Biochemist: The target is bacterial cobalt-precorrin-6A reductase: MRRVLILGGTAEARALAASLTGVHVVSSLAGRVSDPRLPSGEVHIGGFGGAAGLAAWLRDHRIDRLVDATHPFAERMSASAARASQLTGVPLLALRRPGWDEEDGDDWHRVPSLPDAANALPEGARVFLTTGRRSIPVFAARTDAWFLARSVDPPEPPVPSNVEVLLARGPYTADGERALISEHRLNVLVTKDSGGTMTRAKLTAAREAGIPVIMVDRPPHPDGVQATDDVESAAAWAQG

The starting nanobody, numbered sequentially, is: EVQLVESGGGLVQAGGSLRLSCVASGITISRSIMAWYRQPPGNERDWVATITKLGTAYADSVKGRFTVSRDNAKNTLYLQMNSLEPEDTATYYCWDVKRRIWGQGTLVTVSS

Backbone model:
């Protein structure tokens, strides 16, 4: 029986695991065990020890196909997957949900990096910062701006004086996001191009409030790694 | 077709001034986030200044010396550079954030 490892943590990874038939599936999840939405099949919790550790794991567990279905911004894990595939000869496919598309009424401004996003902010900006806790130092260096930084986990102290932390976990609603924008007089939204529906409400709220969005582009794919945004195509590839 | 064309660079002595222009065609700059970046010889591009409909921002190294502005009637972005230092020597680029396009650049050389 073919053995497939899914590097997961996303809705599309769970959908892929659920759709696979006739193969042995292992889904890898990093980080906390508190997430209640576990994928079907066998689950591996924790890291692998970089590319070399992942390569050893692929050999030891006789993995035939590797799917990178991690978040589009999981650059280290995606690079490890590409390297482990090269080291072992195990075929690799990336499954990445489509990014968001700008619609009528949106005012999006795409930048290639977090520093470029910070550079795009005017003096005196009041920013809805939704790029995760580790991004806070990059933005907080703009002491001429103020940030409402939303994250699931608290940032390492001390919290800069121009940053207010909001601890929250999705899914979010457009009404709730609009309330935050109004309450804190936010005039710019900064986000990563995560795609999907789970965190899209902030984009709807920004459109309705008439505020610009600074959208950080996804990091490029590792060289030579084929990709799909279609779960059915990924399932066919993994099974075939 | 969208184009950004920088001009106004040249050789200037330290303490001098220059005004750079970036003429845009195919876009209306009044609603765009526009920026100036510079690339010193042998180095990576550094951010210089940003202009948005909400205001402007400057890198610490140029605050008080450089001013970004735009003339909507001429669809032109400007960078007024005063009190130039040899460290300001670079190729200067304008950048349209929304369209993700660069101009060709204009060279500024500041001699001591």

Structural biologist: All structures and changes in binding here come from computation, not measurement.

Biochemist: What does I33N do?

Structural biologist: I33, in the binder's CDR1, rests against target H109 and I214. Asparagine is predicted to bind far worse. No reliable pose emerges, but a polar amide probably suits this partly hydrophobic patch poorly.

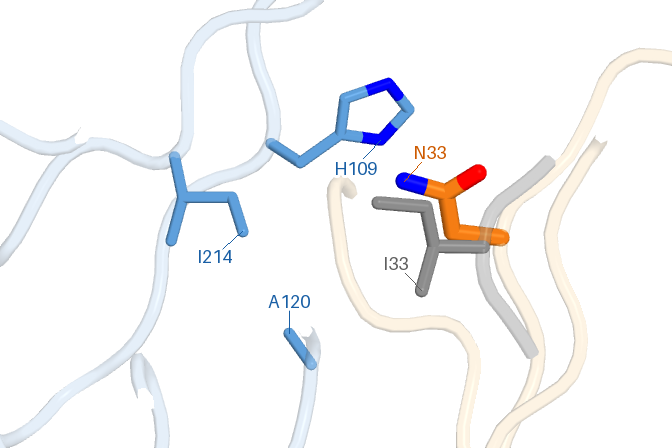
I33N overlaid on the earlier pose, with the old side chain gray, the new one orange, and target H109, A120 and I214 blue. These views use one predicted model apiece and draw its polar contacts as dashes; some don't hold up in repeat predictions, and the text doesn't count them.

Biochemist: And L54G, in CDR2?

Structural biologist: L54 lies against target N187. Glycine ranks far worse and leaves the pose uncertain. Removing the side chain likely costs packing and loosens the loop.

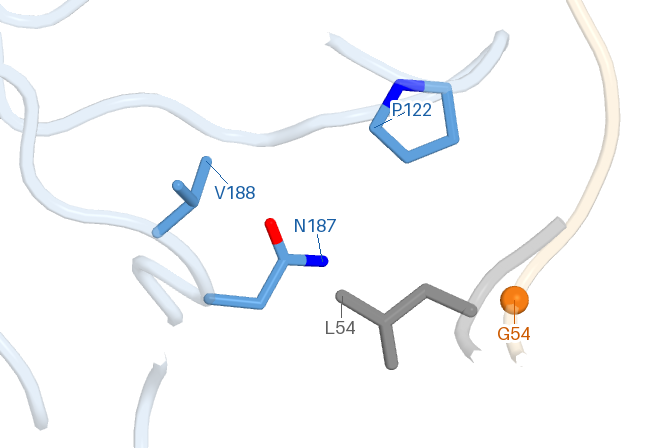
L54G beside target P122, N187 and V188.

Biochemist: What about I33V?

Structural biologist: This shortens the side chain touching target H109 and I214, and is predicted to impair binding. The placement is unresolved, but since valine is also hydrophobic, reach seems to matter too.

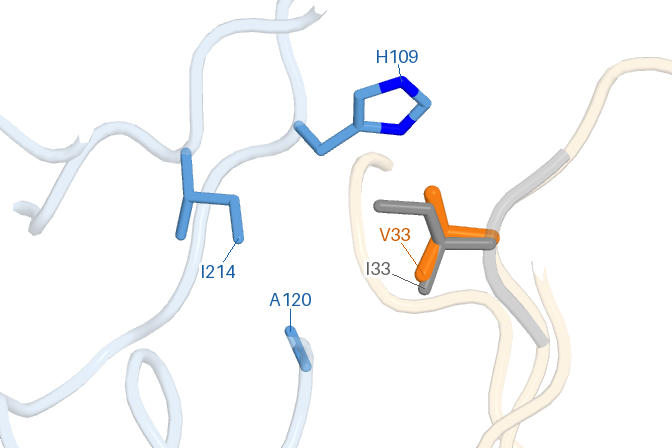
I33V on the earlier pose, near target H109, A120 and I214.

Biochemist: How does R100K fare?

Structural biologist: R100, in CDR3, forms a salt bridge with target D217 while pressing against the target's like-charged R110. The predicted effect is strongly negative, with no dependable pose. Lysine may retain the repulsion while losing arginine's compensating contacts.

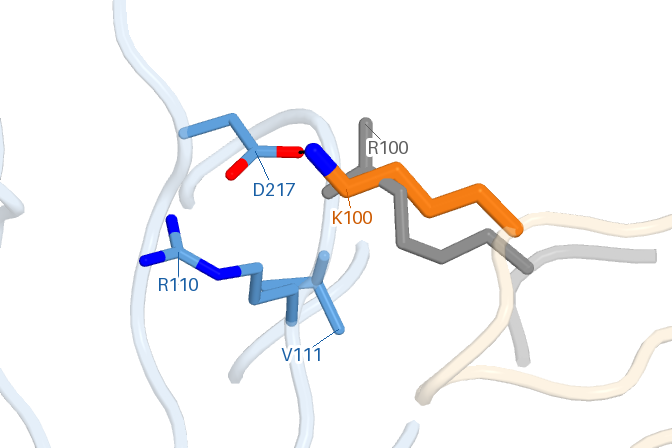
R100K with target R110, V111 and D217.

Biochemist: And A57L/V97Y together?

Structural biologist: A57 in CDR2 touches target P122, and V97 in CDR3 touches target H109. The pair ranks far worse and cannot be placed reliably. Either larger side chain could crowd the interface.

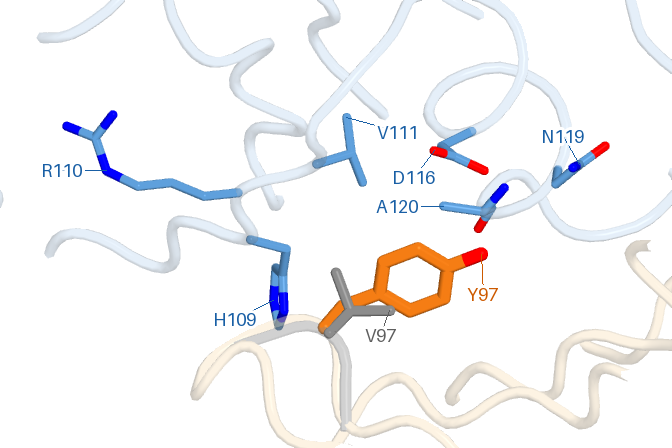
V97Y on the earlier pose, near target H109, R110, V111 and D116.

Biochemist: What happens with L54M?

Structural biologist: Replacing the leucine against target N187 is predicted to be neutral, so the starting design remains the incumbent. Methionine contacts target P122 and N187, apparently supplying the nonpolar bulk that glycine lacks.

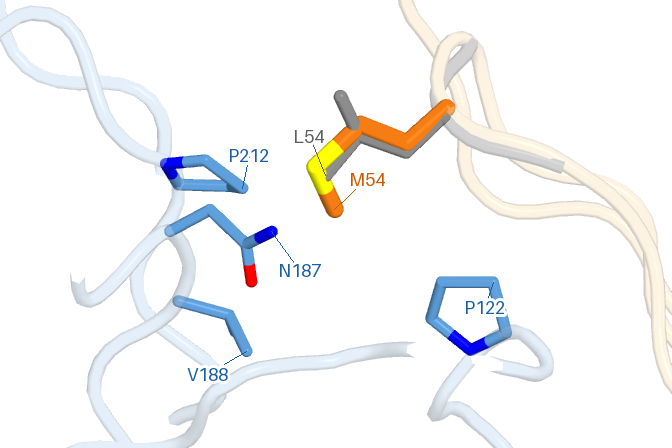
L54M among target P122, N187, V188 and P212.

Biochemist: What about the charge reversal K53D?

Structural biologist: K53, in CDR2, makes a salt bridge with target D107. Aspartate is predicted to bind far better, and this variant becomes the incumbent. D53 has no persistent target contact, so the contacts do not explain the gain.

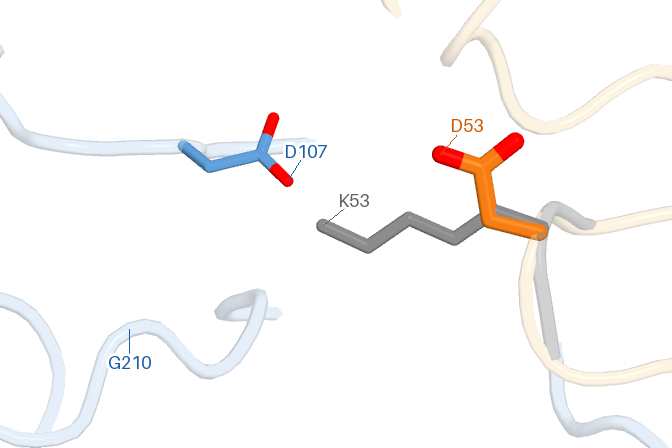
K53D with target D107 and G210.

Biochemist: And R100N on that background?

Structural biologist: The arginine pairs with target D217 and sits against target R110. The substitution is predicted to be beneficial and is carried forward. N100 makes no lasting target contact. Shedding the positive charge near R110, which lysine retains, may outweigh the lost salt bridge.

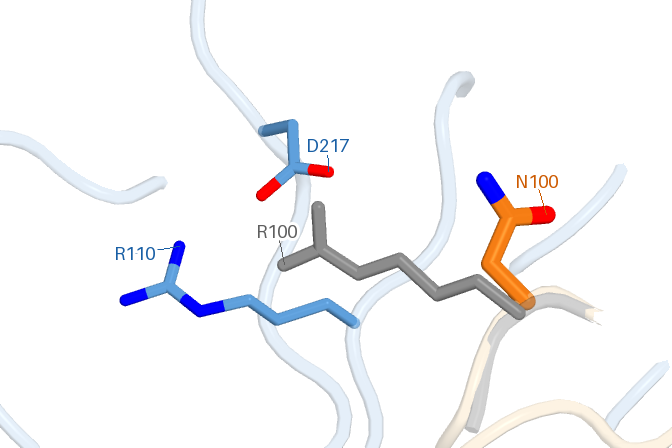
R100N with target R110 and D217.

Biochemist: How about T56V/W95Y?

Structural biologist: T56 in CDR2 shares a backbone hydrogen bond with target E123, while W95 in CDR3 covers target V111, P112 and D116. The pair ranks far worse. The pose shifts, V56 only grazes E123, and Y95 only brushes P112 and D116. Despite new packing elsewhere, binder Y37 and T50 lose their hydrogen bonds to target D116 and N119, respectively. That rearrangement may explain the loss, but neither substitution is isolated.

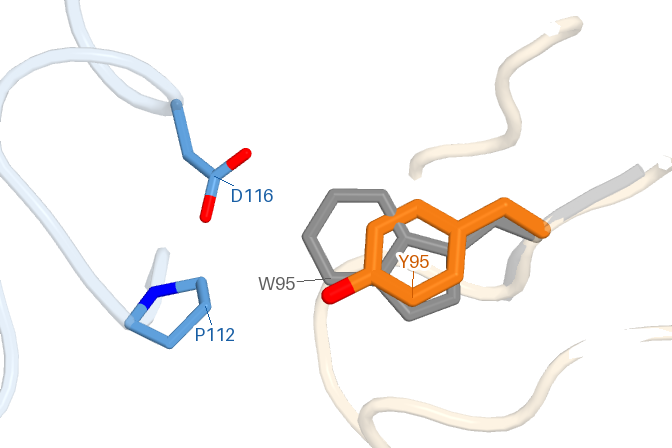
W95Y near target P112 and D116, with the old binder overlaid on the new pose.

Biochemist: What does T52W do?

Structural biologist: T52, in CDR2, sits against target P122. Tryptophan is predicted to be strongly deleterious. It keeps that contact and reaches target V188, P212 and I214, but binder L54 leaves target N187, and binder K98 loses target W108 and H109. The large ring seems to gain its contacts at other residues' expense.

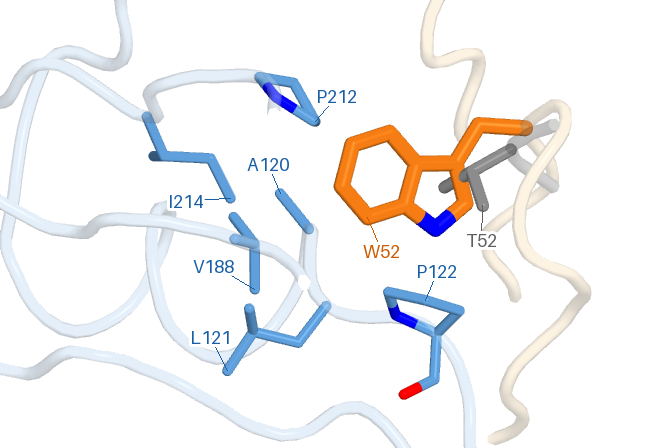
T52W among target P122, V188, P212 and I214.

Biochemist: And T50F/T56G?

Structural biologist: In CDR2, T50 hydrogen-bonds to the backbone of target N119 and touches target A120, while T56 pairs with the backbone of target E123. The predicted effect is strongly negative, and no trustworthy pose results. Phenylalanine removes a hydroxyl and adds bulk, and glycine may loosen the backbone; either could be responsible.

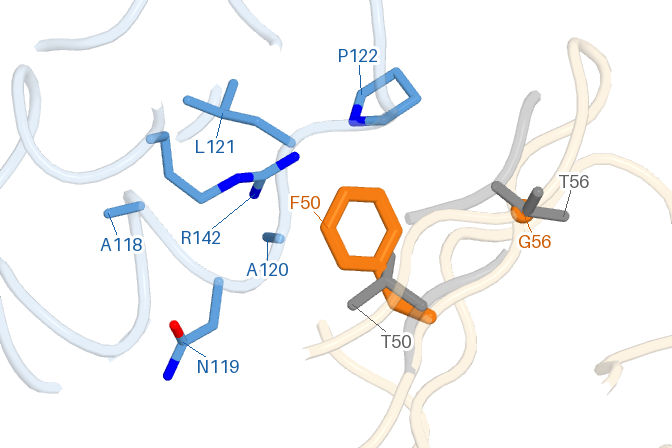
T50F/T56G on the earlier pose, near target N119, A120, P122 and R142.

Biochemist: What about V97T/R99H?

Structural biologist: In CDR3, V97 leans on target H109, and R99 has no stable target partner. The pair is predicted to improve binding and joins the incumbent. T97 keeps the packing, hydrogen-bonds to H109 and pairs backbone to backbone with target R110. H99 stays unengaged, and binder K98 loses its bond to the backbone of target W108. Threonine plausibly helps by offering a hydroxyl in valine's shape, though R99H may also contribute.

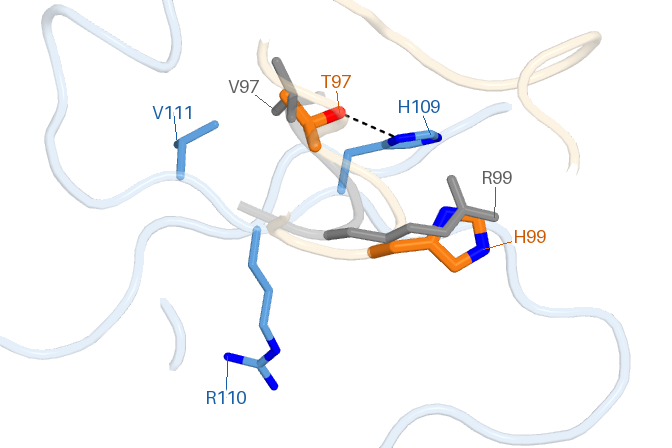
V97T/R99H with target H109, R110 and V111.

Biochemist: How does W95S fare?

Structural biologist: W95 now rests on target V111 and P112. Serine ranks far worse. It holds no target contact, and binder T97 loses its hydrogen bond to target H109. Serine is probably too short to span the gap.

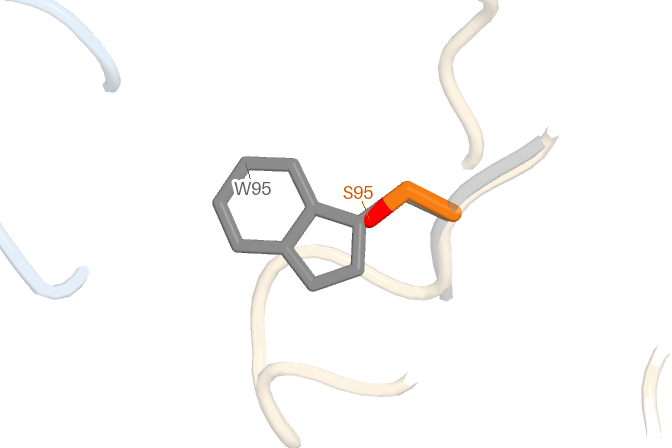
W95S, with the old binder overlaid on the new pose.

Biochemist: And I33S?

Structural biologist: In the incumbent, I33 nestles against target H109, A120 and I214. Serine is predicted to bind far worse, with no settled pose. Taken with asparagine and valine, this suggests the patch needs both size and hydrophobicity.

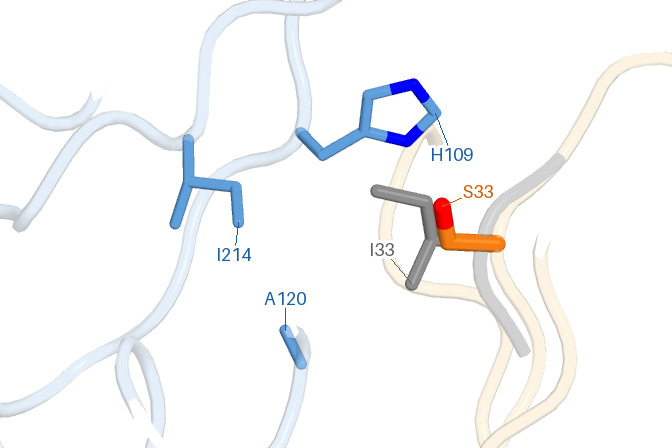
I33S on the earlier pose, near target H109, A120 and I214.

Biochemist: What happens with W95R?

Structural biologist: Exchanging the ring on target V111 and P112 for arginine is predicted to be neutral, so the incumbent keeps tryptophan. R95 forms a salt bridge with target D116 in a shifted pose. Binder T50 and L54 gain packing, while I33 loses some and Y37 loses its hydrogen bond to target N119. The charge pair may offer compensation that tyrosine and serine cannot.

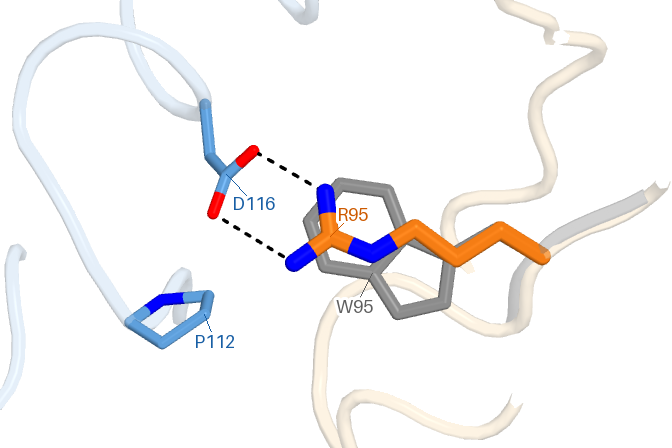
W95R near target P112 and D116, with the old binder overlaid on the new pose.

Biochemist: What about the charge reversal K98E?

Structural biologist: K98, in CDR3, now forms a salt bridge with target D107 and lies along target H109. Glutamate is predicted to impair binding severely. It only skims target W108 and H109, probably repelled by the acidic residues nearby.

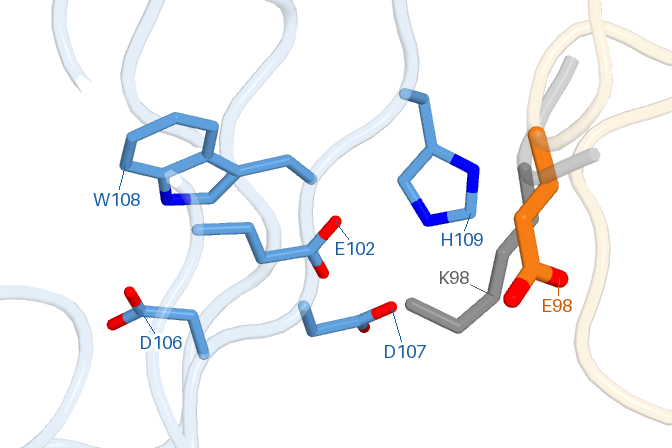
K98E with target E102, D106, D107, W108 and H109.

Biochemist: And A57I?

Structural biologist: A57 fits against target P122. Isoleucine ranks far worse. It meets target E123 and R142 instead. Binder N100 gains a hydrogen bond to target D217, but T56 loses its backbone bond to target E123, L54 loses target N187, and I33 loses target I214. The extra bulk likely unseats CDR2.

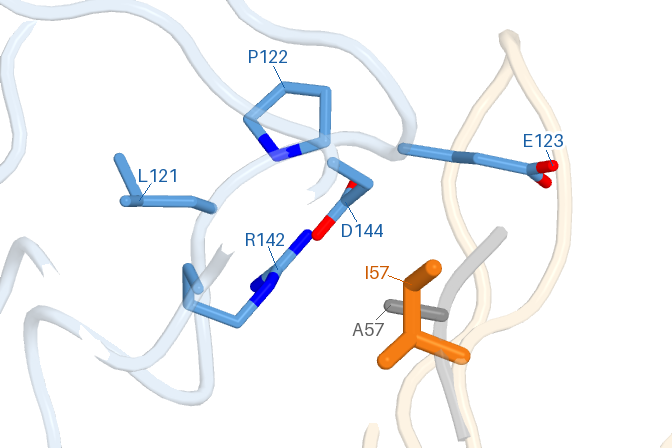
A57I with target P122, E123 and R142.

Biochemist: Which design ranks best overall?

Structural biologist: The one carrying K53D/V97T/R99H/R100N, which has a confidently modelled interface and is predicted to bind far better than the start: EVQLVESGGGLVQAGGSLRLSCVASGITISRSIMAWYRQPPGNERDWVATITDLGTAYADSVKGRFTVSRDNAKNTLYLQMNSLEPEDTATYYCWDTKHNIWGQGTLVTVSS

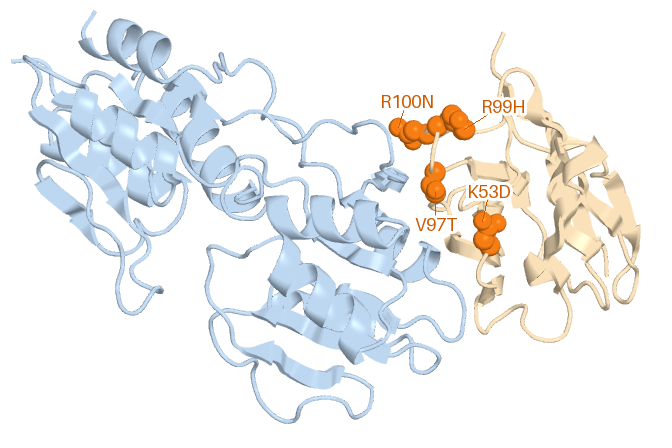
The final complex, with the target pale blue, the binder pale orange and the side chains that differ from the start as orange spheres.

Biochemist: So what does this target want from a binder?

Structural biologist: The predictions favor well-fitted nonpolar packing: isoleucine at binder position 33 against target H109, A120 and I214, and leucine or methionine at 54 against target P122 and N187. Position 95 suits tryptophan over target V111 and P112, although arginine reaching target D116 ranks similarly. Around target P122, they favor compact threonine at 52 and alanine at 57.

Polar contacts complete the modelled interface. The binder's framework Y37 hydrogen-bonds to target D116 and N119, with binder W47 packed alongside, while binder T50 and T56 engage the target's backbone. The preferred CDR3 offers threonine at 97 to target H109, lysine at 98 to target D107, and uncharged asparagine at 100. Aspartate is favored over lysine at 53, without an evident contact to account for it.

The predictions argue against smaller or polar residues at 33, glycine at 54, added bulk at 52 or 57, serine at 95, negative charge at 98 and lysine at 100.